Editing an antibody Fv against the Ras-associating domain of human Ras and Rab interactor 2

The starting design was an antibody Fv modelled against the Ras-associating domain of human Ras and Rab interactor 2.

Starting design: VH: QVQLVQSGAEVKKPGASVKVSCKASGYTRSSIYIEWVRQAPRQGLEWMGEIVLNIDTTRLNQKFKDRVTMTRDTSTSTVYMELSSLRSEDTAVYYCARFYVIGGMEYWGQGTLVTVSS VL: DIVMTQTPLSLSVTPGQPASISCRSSQSLLVGDDATVLYWYLHKPGQPPQLLIYEGSNRASGVPDRFSGSGSGTDFTLKISRVEAEDVGVYYCMQSRDTSSTFGGGTKVEIK

Target: FQNYLRVAFQEVNSGCTGKTLLVRPYITTEDVCQICAEKFKVGDPEEYSLFLFVDETWQQLAEDTYPQKIKAELHSRPQPHIFHFVYKRIKN

In silico complex, binder last:
Amino acid sequence: FQNYLRVAFQEVNSGCTGKTLLVRPYITTEDVCQICAEKFKVGDPEEYSLFLFVDETWQQLAEDTYPQKIKAELHSRPQPHIFHFVYKRIKN
Amino acid sequence: QVQLVQSGAEVKKPGASVKVSCKASGYTRSSIYIEWVRQAPRQGLEWMGEIVLNIDTTRLNQKFKDRVTMTRDTSTSTVYMELSSLRSEDTAVYYCARFYVIGGMEYWGQGTLVTVSS
Amino acid sequence: DIVMTQTPLSLSVTPGQPASISCRSSQSLLVGDDATVLYWYLHKPGQPPQLLIYEGSNRASGVPDRFSGSGSGTDFTLKISRVEAEDVGVYYCMQSRDTSSTFGGGTKVEIK
């Protein structure tokens, strides 16, 4: 596992901005969301979540999941996967 | 507030083992990383490894991996670092530290002096 | 492992004068285009180490603004704009890029 996670920030009226979060390998989605709320300076963090975009589909990640474990699993598959972790509004 | 309290100083013979405890309190996050760092006399800081409290997983400095065991007791919020087959060069102050999730060891225990002498 | 090399080994400074400490890594500490996995610690006599700088240039909470971190890729500097008596101790850079963390050898700062 890496000591960082690449996360895109998506806002309704602007483009997508990526940032590298310096995090330990077993950080939870809950803590990632808290870091993202601070880093991206959102005023209403309860309206946001961390999502995974993979295979043309979106999945909201539960708070007790581990993004670094998900990343490692996707990288271990025999076929290449393009995926993104995205911090965005839940109703978008 | 975060507090890390370590067990007291120890004197050991070569070949013995030592088990240092670090009791953590005051956490505000689900992800809790405890680092172990030592400093021998007139030497620099040396990272020994990390234990992750929420998953019970460790990452160890390769130099120590055959002699170091890190464990936890969630009921007492305590982590342990055990160093076996002690040598005189293992004489050091051993620190536990909490790694802040954004970056860095922000809070440290008071240190535990371990003296290995024949 | 990533080797961290600090210079100088020791530094004697007249109170109120600037000090500069260099740290070099054997590999780039830049990850993801925009993050630097470099930290600075101060180890004062009789105290545990304390975090000064994280992510290359950010001051930790409660750290005076006379401390600043800068650098790129493999070459990093900690500056103290006006050294005070309370700044005496050994300064360490640290990397945490991959599975292991490593410290530099340390720089002892003393007051003349």
């Amino acid at each position: 596992f890496q000591n960082y996670l690449r996360v895109a920030f998506q806002e309704v009226n602007s483009g997508c901005t990526g940032k590298t979060l310096l995090v330990r390998p077993y950080i939870t989605t809950e803590d990632v969301c808290q870091i993202c709320a601070e880093k991206f300076k959102v005023g209403d963090p309860e309206e946001y979540s961390l999502f995974l975009f993979v295979d043309e589909t979106w999945q909201q990640l539960a708070e007790d999941t581990y993004p670094q474990k998900i990343k490692a699993e996707l990288h271990s598959r025999p076929q290449p996967h393009i995926f993104h972790f995205v911090y965005k509004r839940i109703k978008n | 507030q975060v507090q890390l309290v370590q067990s007291g100083a120890e004197v050991k013979k070569p070949g013995a083992s030592v088990k240092v405890s670090c009791k953590a309190s005051g956490y505000t996050r689900s992800s809790i990383y405890i680092e172990w760092v030592r400093q021998a006399p007139r030497q620099g800081l040396e990272w020994m490894g990390e234990i992750v409290l929420n998953i019970d997983t460790t990452r160890l400095n390769q130099k120590f991996k055959d002699r170091v065991t890190m464990t936890r007791d969630t009921s007492t919020s305590t982590v342990y670092m055990e160093l076996s087959s002690l040598r005189s060069e293992d004489t050091a102050v051993y620190y536990c530290a909490r790694f802040y999730v954004i970056g860095g060891m922000e809070y440290w225990g008071q240190g535990t002096l371990v003296t290995v002498s024949s | 492992d990533i080797v961290m090399t600090q210079t100088p080994l020791s530094l004697s400074v007249t109170p109120g004068q600037p000090a500069s400490i260099s740290c070099r890594s054997s590999q780039s500490l830049l990850v993801g285009d925009d993050a630097t996995v470099l930290y600075w610690y101060l180890h004062k006599p009789g105290q545990p180490p304390q975090l000064l700088i994280y992510e290359g240039s950010n001051r930790a909470s409660g750290v005076p603004d006379r401390f600043s971190g800068s650098g790129s890729g493999t070459d990093f500097t900690l500056k103290i704009s006006r050294v005070e008596a309370e700044d005496v101790g050994v300064y360490y850079c640290m990397q945490s890029r991959d599975t292991s963390s490593t410290f530099g050898g340390g720089t002892k700062v003393e007051i003349k």

All structures and binding effects here are computed predictions, not experimental findings. Binder residues carry H: (heavy) or L: (light), and target residues have no prefix. Numbering is sequential along each chain.

The first heavy-chain loop lay against T28, E30 and D31, the second against Y26, and the third against I35. H:E35 and H:E50 formed salt bridges with R24, which also touched H:Y33 and H:F99. The first light-chain loop covered the strand residues Y4, R6, T20 and L22.

1. The first mutant carried H:F99Q, replacing a ring that rested against R24. It probably underperformed the starting design in silico, and the start remained the working design. The glutamine hydrogen-bonded to R24, but the H:E35 salt bridge disappeared. The ring may have helped position the arginine beside its acidic partners.

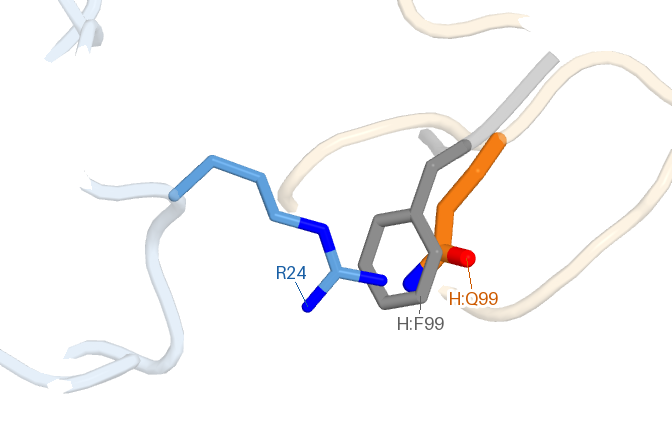
H:F99Q beside R24, with the old side chain gray, the new one orange and the target blue. Here and below, any dashes link polar atoms that lie close in one sampled model; the text follows the consensus of the predictions, so the two can differ.

2. H:S30G and L:G32A accompanied H:F99Q, the edit beside R24. H:S30 had hydrogen-bonded to T28, E30 and D31, and the L:G32 backbone to R6 and T20. Predicted affinity decreased. H:G30 only grazed the target, L:A32 lay against Y4 and T20 without the backbone bonds, and H:Q99 again bonded to R24. Lost hydrogen bonds plausibly contributed, though no edit could be singled out.

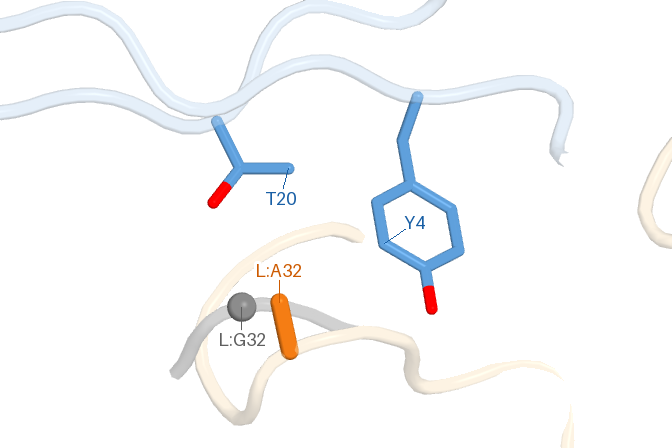
L:G32A with target Y4 and T20.

3. H:S30H, H:Y33M and H:V101A changed that same serine, a tyrosine touching R24 and bonded to the I27 backbone, and a valine against I35. The combination was computed to be unfavorable. Histidine bonded to D31 and Q34, methionine touched R24 and I27 without a hydrogen bond, and alanine still reached I35. The H:E35 salt bridge was lost, so disturbance around R24 may have outweighed the new contacts.

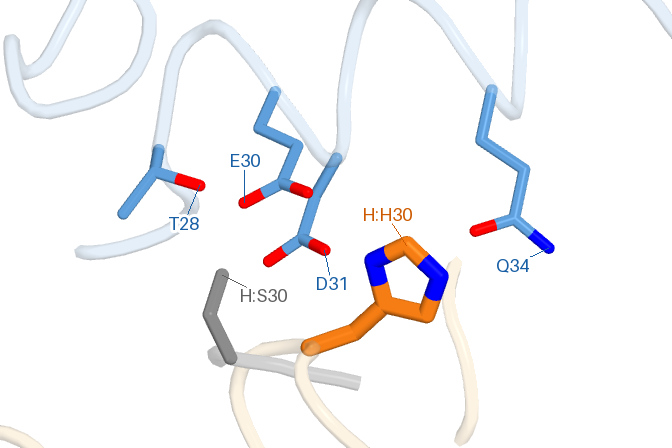
H:S30H with target T28, E30, D31 and Q34.

4. This mutant combined H:T57V, H:V101P, H:I102V and L:A35L. H:T57 had touched Y26, H:V101 and H:I102 had met I35, and L:A35 had sat on T20 and L22. Predicted affinity increased, and the mutant became the working design. Each position kept its partners, while H:P101 added L22, H:V102 added K39 and L:L35 added Y4. L:D33 also gained a salt bridge with R6. Broader nonpolar coverage was a likely reason, although this mutant did not separate the edits.

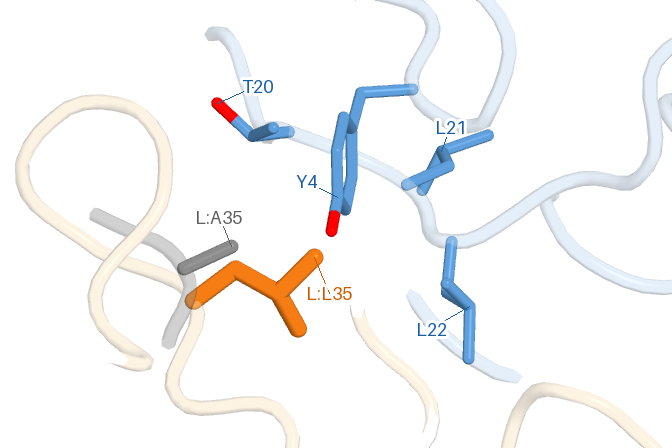
L:A35L with target Y4, T20, L21 and L22.

5. L:L35N put a polar side chain of similar size in place of the leucine spanning Y4, T20 and L22. The mutant underperformed in silico, so leucine stayed. Asparagine bonded to the T20 backbone but gave up the packing, suggesting that this strand surface was better served by a nonpolar cover.

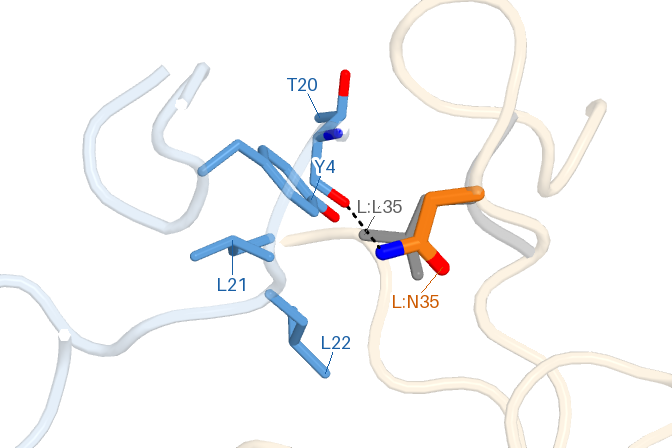
L:L35N with target Y4, T20, L21 and L22.

6. H:V57Y enlarged a residue of the second heavy-chain loop that leaned on Y26. Predicted affinity increased slightly, and the edit joined the working design. Tyrosine kept Y26 and extended to R24 and P25. Its broad ring probably covered more of this target loop than valine could.

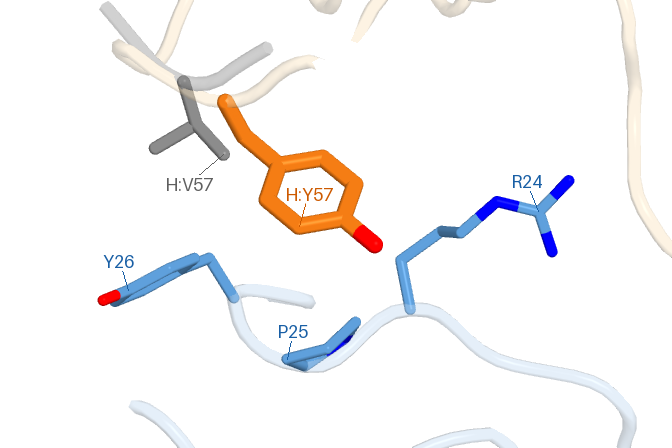
H:V57Y with target R24, P25 and Y26.

7. H:Y33Q, H:F99E and L:R97Q came together. Both aromatic residues had touched R24, H:F99 now also met L22, and the L:R97 backbone bonded to Y4. The set was computed to be unfavorable and was dropped. H:E99 formed a salt bridge with R24, H:Q33 lay against Y26, and L:Q97 kept the backbone bond. With acids already around R24, another apparently could not make up for the lost aromatic packing.

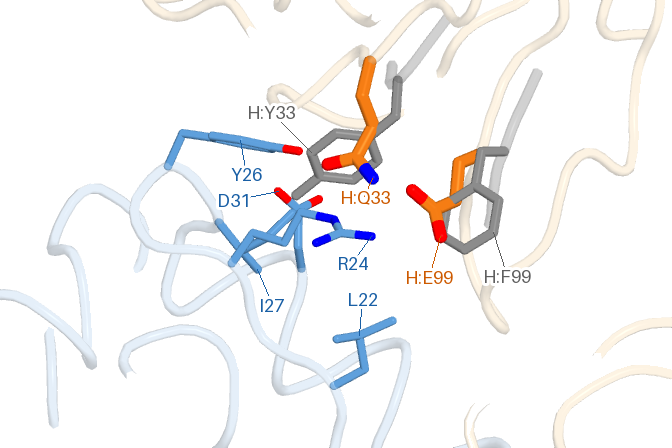
H:Y33Q and H:F99E with target L22, R24, Y26, I27 and D31.

8. The next edits were H:R29G, L:S96D and L:R97F. In the working design H:R29 paired with E30, L:S96 only brushed L22 and R24, and L:R97 bonded to Y4 through its backbone. This mutant outperformed the working design in silico and replaced it. L:D96 made a salt bridge with R24 and a backbone bond to Y4, while L:F97 kept its own backbone bond. H:G29 lost the E30 pairing, but neighboring H:S30 gained bonds to T28, E30 and D31. The gain may have come from adding an acid near R24 while keeping the rings, from a better-seated heavy-chain loop, or from both.

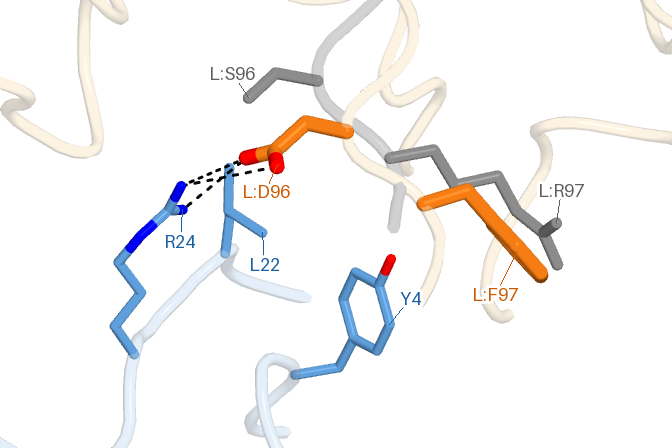
L:S96D and L:R97F with target Y4, L22 and R24.

9. H:S31N altered a serine that nestled against I27 and hydrogen-bonded to T28 and D31. A decrease in predicted affinity followed, and serine was retained. Asparagine still bonded to D31 and reached the Y26 backbone, but let go of I27 and T28. The short hydroxyl side chain seemed to fit this spot better than the longer amide.

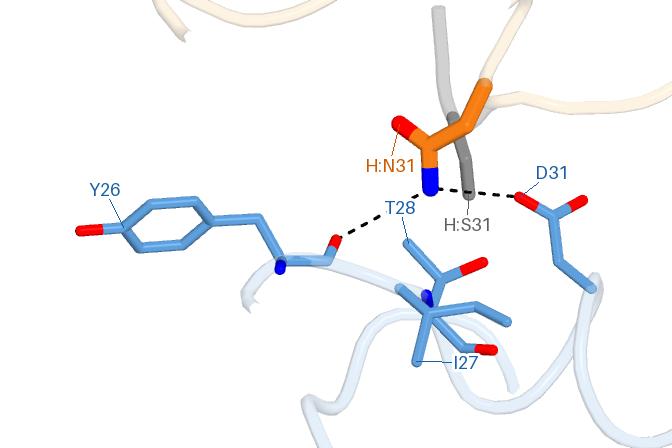
H:S31N with target Y26, I27, T28 and D31.

10. H:S30G, H:F99Q, H:Y100D and L:L30E were combined. H:S30 had bonded to T28, E30 and D31, H:F99 had touched L22 and R24, and H:Y100 had rested on I35, while L:L30 had no lasting contact. Predicted affinity decreased sharply. Glycine scarcely reached D31, glutamine kept only R24, and neither new acid engaged the target steadily. H:S31 also lost I27 and T28. Weakening the polar network and the nonpolar packing together likely explained the size of the drop.

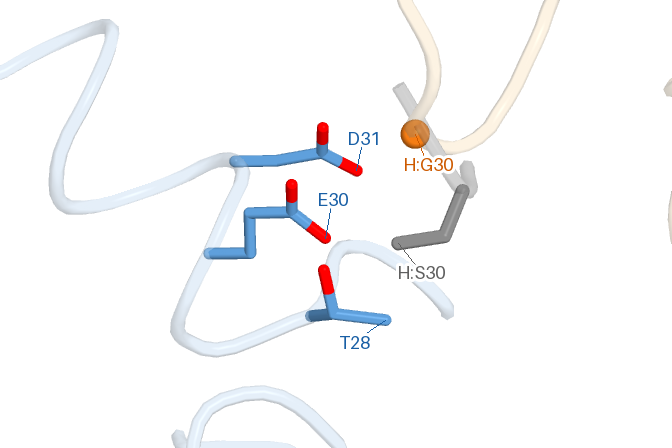
H:S30G with target T28, E30 and D31.

11. This mutant carried H:F99Q, L:D34G and L:T99S. H:F99 had covered L22 and R24, and L:T99 had skimmed F1. L:D34 had paired with R6, touched K19 and hydrogen-bonded to T20. The mutant underperformed in silico. Neither new light-chain residue held a contact, H:Q99 touched only R24, and the H:E35 salt bridge was lost. Removing the aspartate was plausibly costly, but its effect could not be separated from the others.

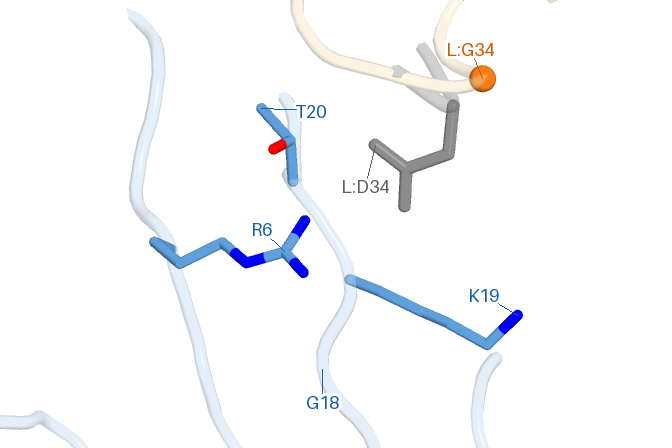
L:D34G with target R6, G18, K19 and T20.

12. H:S30G, L:D34G and L:D98G removed the serine bonded to T28, E30 and D31, the aspartate holding R6 and T20, and an aspartate at the fringe of F1 and Y4. The result was computed to be strongly unfavorable. The binder shifted on the target, the glycines made little or no contact, and H:S31 lost I27 and T28. Stripping polar anchors from both chains, with added loop flexibility, may have unseated the Fv.

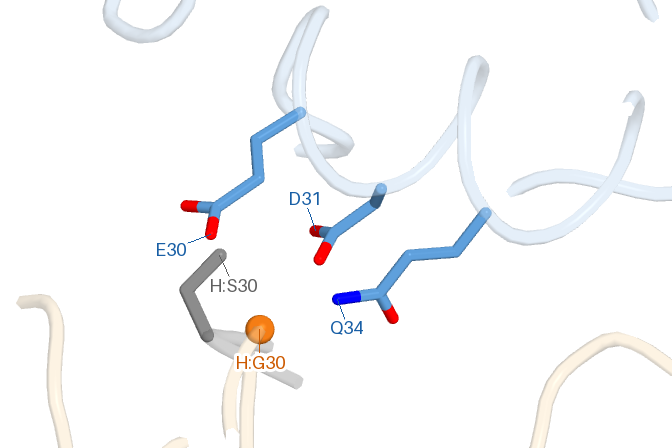
H:S30G with target E30, D31 and Q34, the old binder overlaid on the new pose.

13. H:Y57P, H:F99Q, H:Y100D and L:D98G were tried together. H:Y57 had lain on Y26, H:F99 on L22 and R24, and H:Y100 on I35, while L:D98 was marginal. In silico, the mutant underperformed by a wide margin. Proline had no stable contact, and the other new residues only glanced off the target. H:S30 lost its hydrogen bonds despite being unedited, so the loss of aromatic packing may have loosened nearby loops.

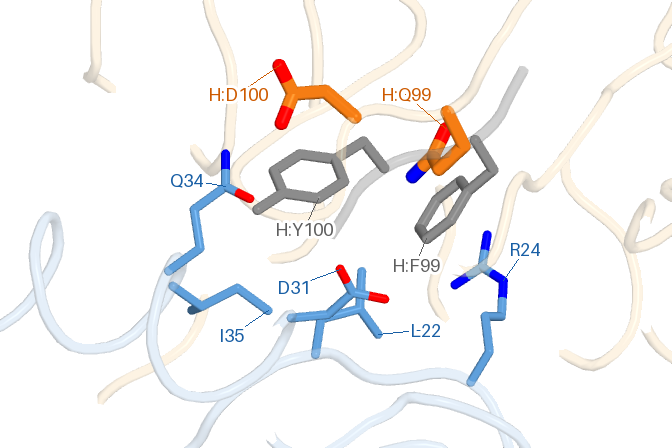
H:Y100D and H:F99Q with target L22, R24, D31, Q34 and I35.

14. L:L35A returned the leucine over Y4, T20 and L22 to its starting identity. Predicted affinity decreased greatly. Alanine kept T20 and L22 but fell short of Y4, and H:S31 and H:Y33 lost some contacts too. Together with the asparagine result, this single edit suggested that the position needed both reach and nonpolar character.

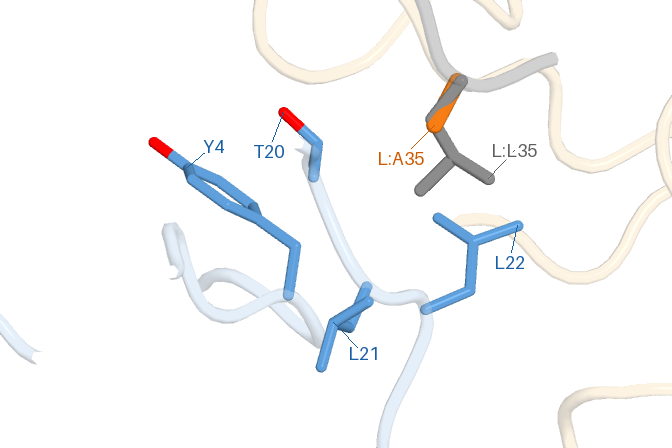
L:L35A with target Y4, T20, L21 and L22.

Mutant 8 was the best overall and far outperformed the start in silico, although its modelled interface was only moderately confident. It carried H:R29G, H:T57Y (by way of valine), H:V101P, H:I102V, L:A35L, L:S96D and L:R97F.

Final design: VH: QVQLVQSGAEVKKPGASVKVSCKASGYTGSSIYIEWVRQAPRQGLEWMGEIVLNIDYTRLNQKFKDRVTMTRDTSTSTVYMELSSLRSEDTAVYYCARFYPVGGMEYWGQGTLVTVSS VL: DIVMTQTPLSLSVTPGQPASISCRSSQSLLVGDDLTVLYWYLHKPGQPPQLLIYEGSNRASGVPDRFSGSGSGTDFTLKISRVEAEDVGVYYCMQDFDTSSTFGGGTKVEIK

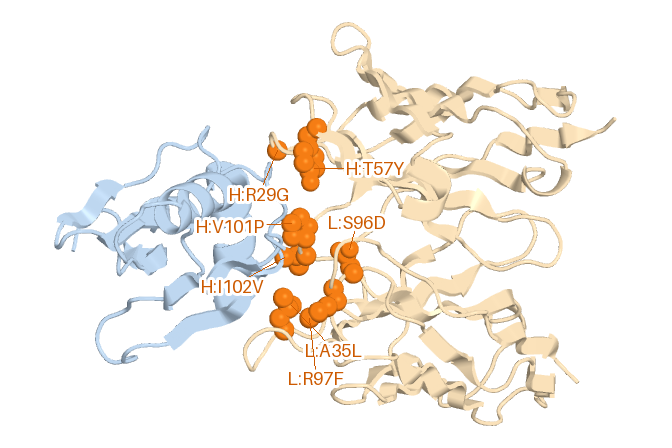
The whole final complex, with the target pale blue, the binder pale orange and side chains that differ from the start as orange spheres.

The clearest preferences came from single edits. The predictions favored leucine at L:35 to span Y4, T20 and L22, a small serine at H:31 beside T28 and D31, and, slightly, tyrosine at H:57 against Y26.

Mostly from combined edits and modelled contacts, they also favored surrounding R24 with both acids (H:E35, H:E50, L:D96) and rings (H:Y33, H:F99). The best design covered I35 with H:Y100, H:P101 and H:V102, offered the H:S30 hydroxyl to T28 and E30, and met R6 with L:D33 and L:D34.

The predictions argued against shrinking L:35 or making it polar, and against an amide at H:31. Less directly, they disfavored glycine at H:30 or L:34 and polar replacements for the interface rings, even where the replacement made a new hydrogen bond or salt bridge.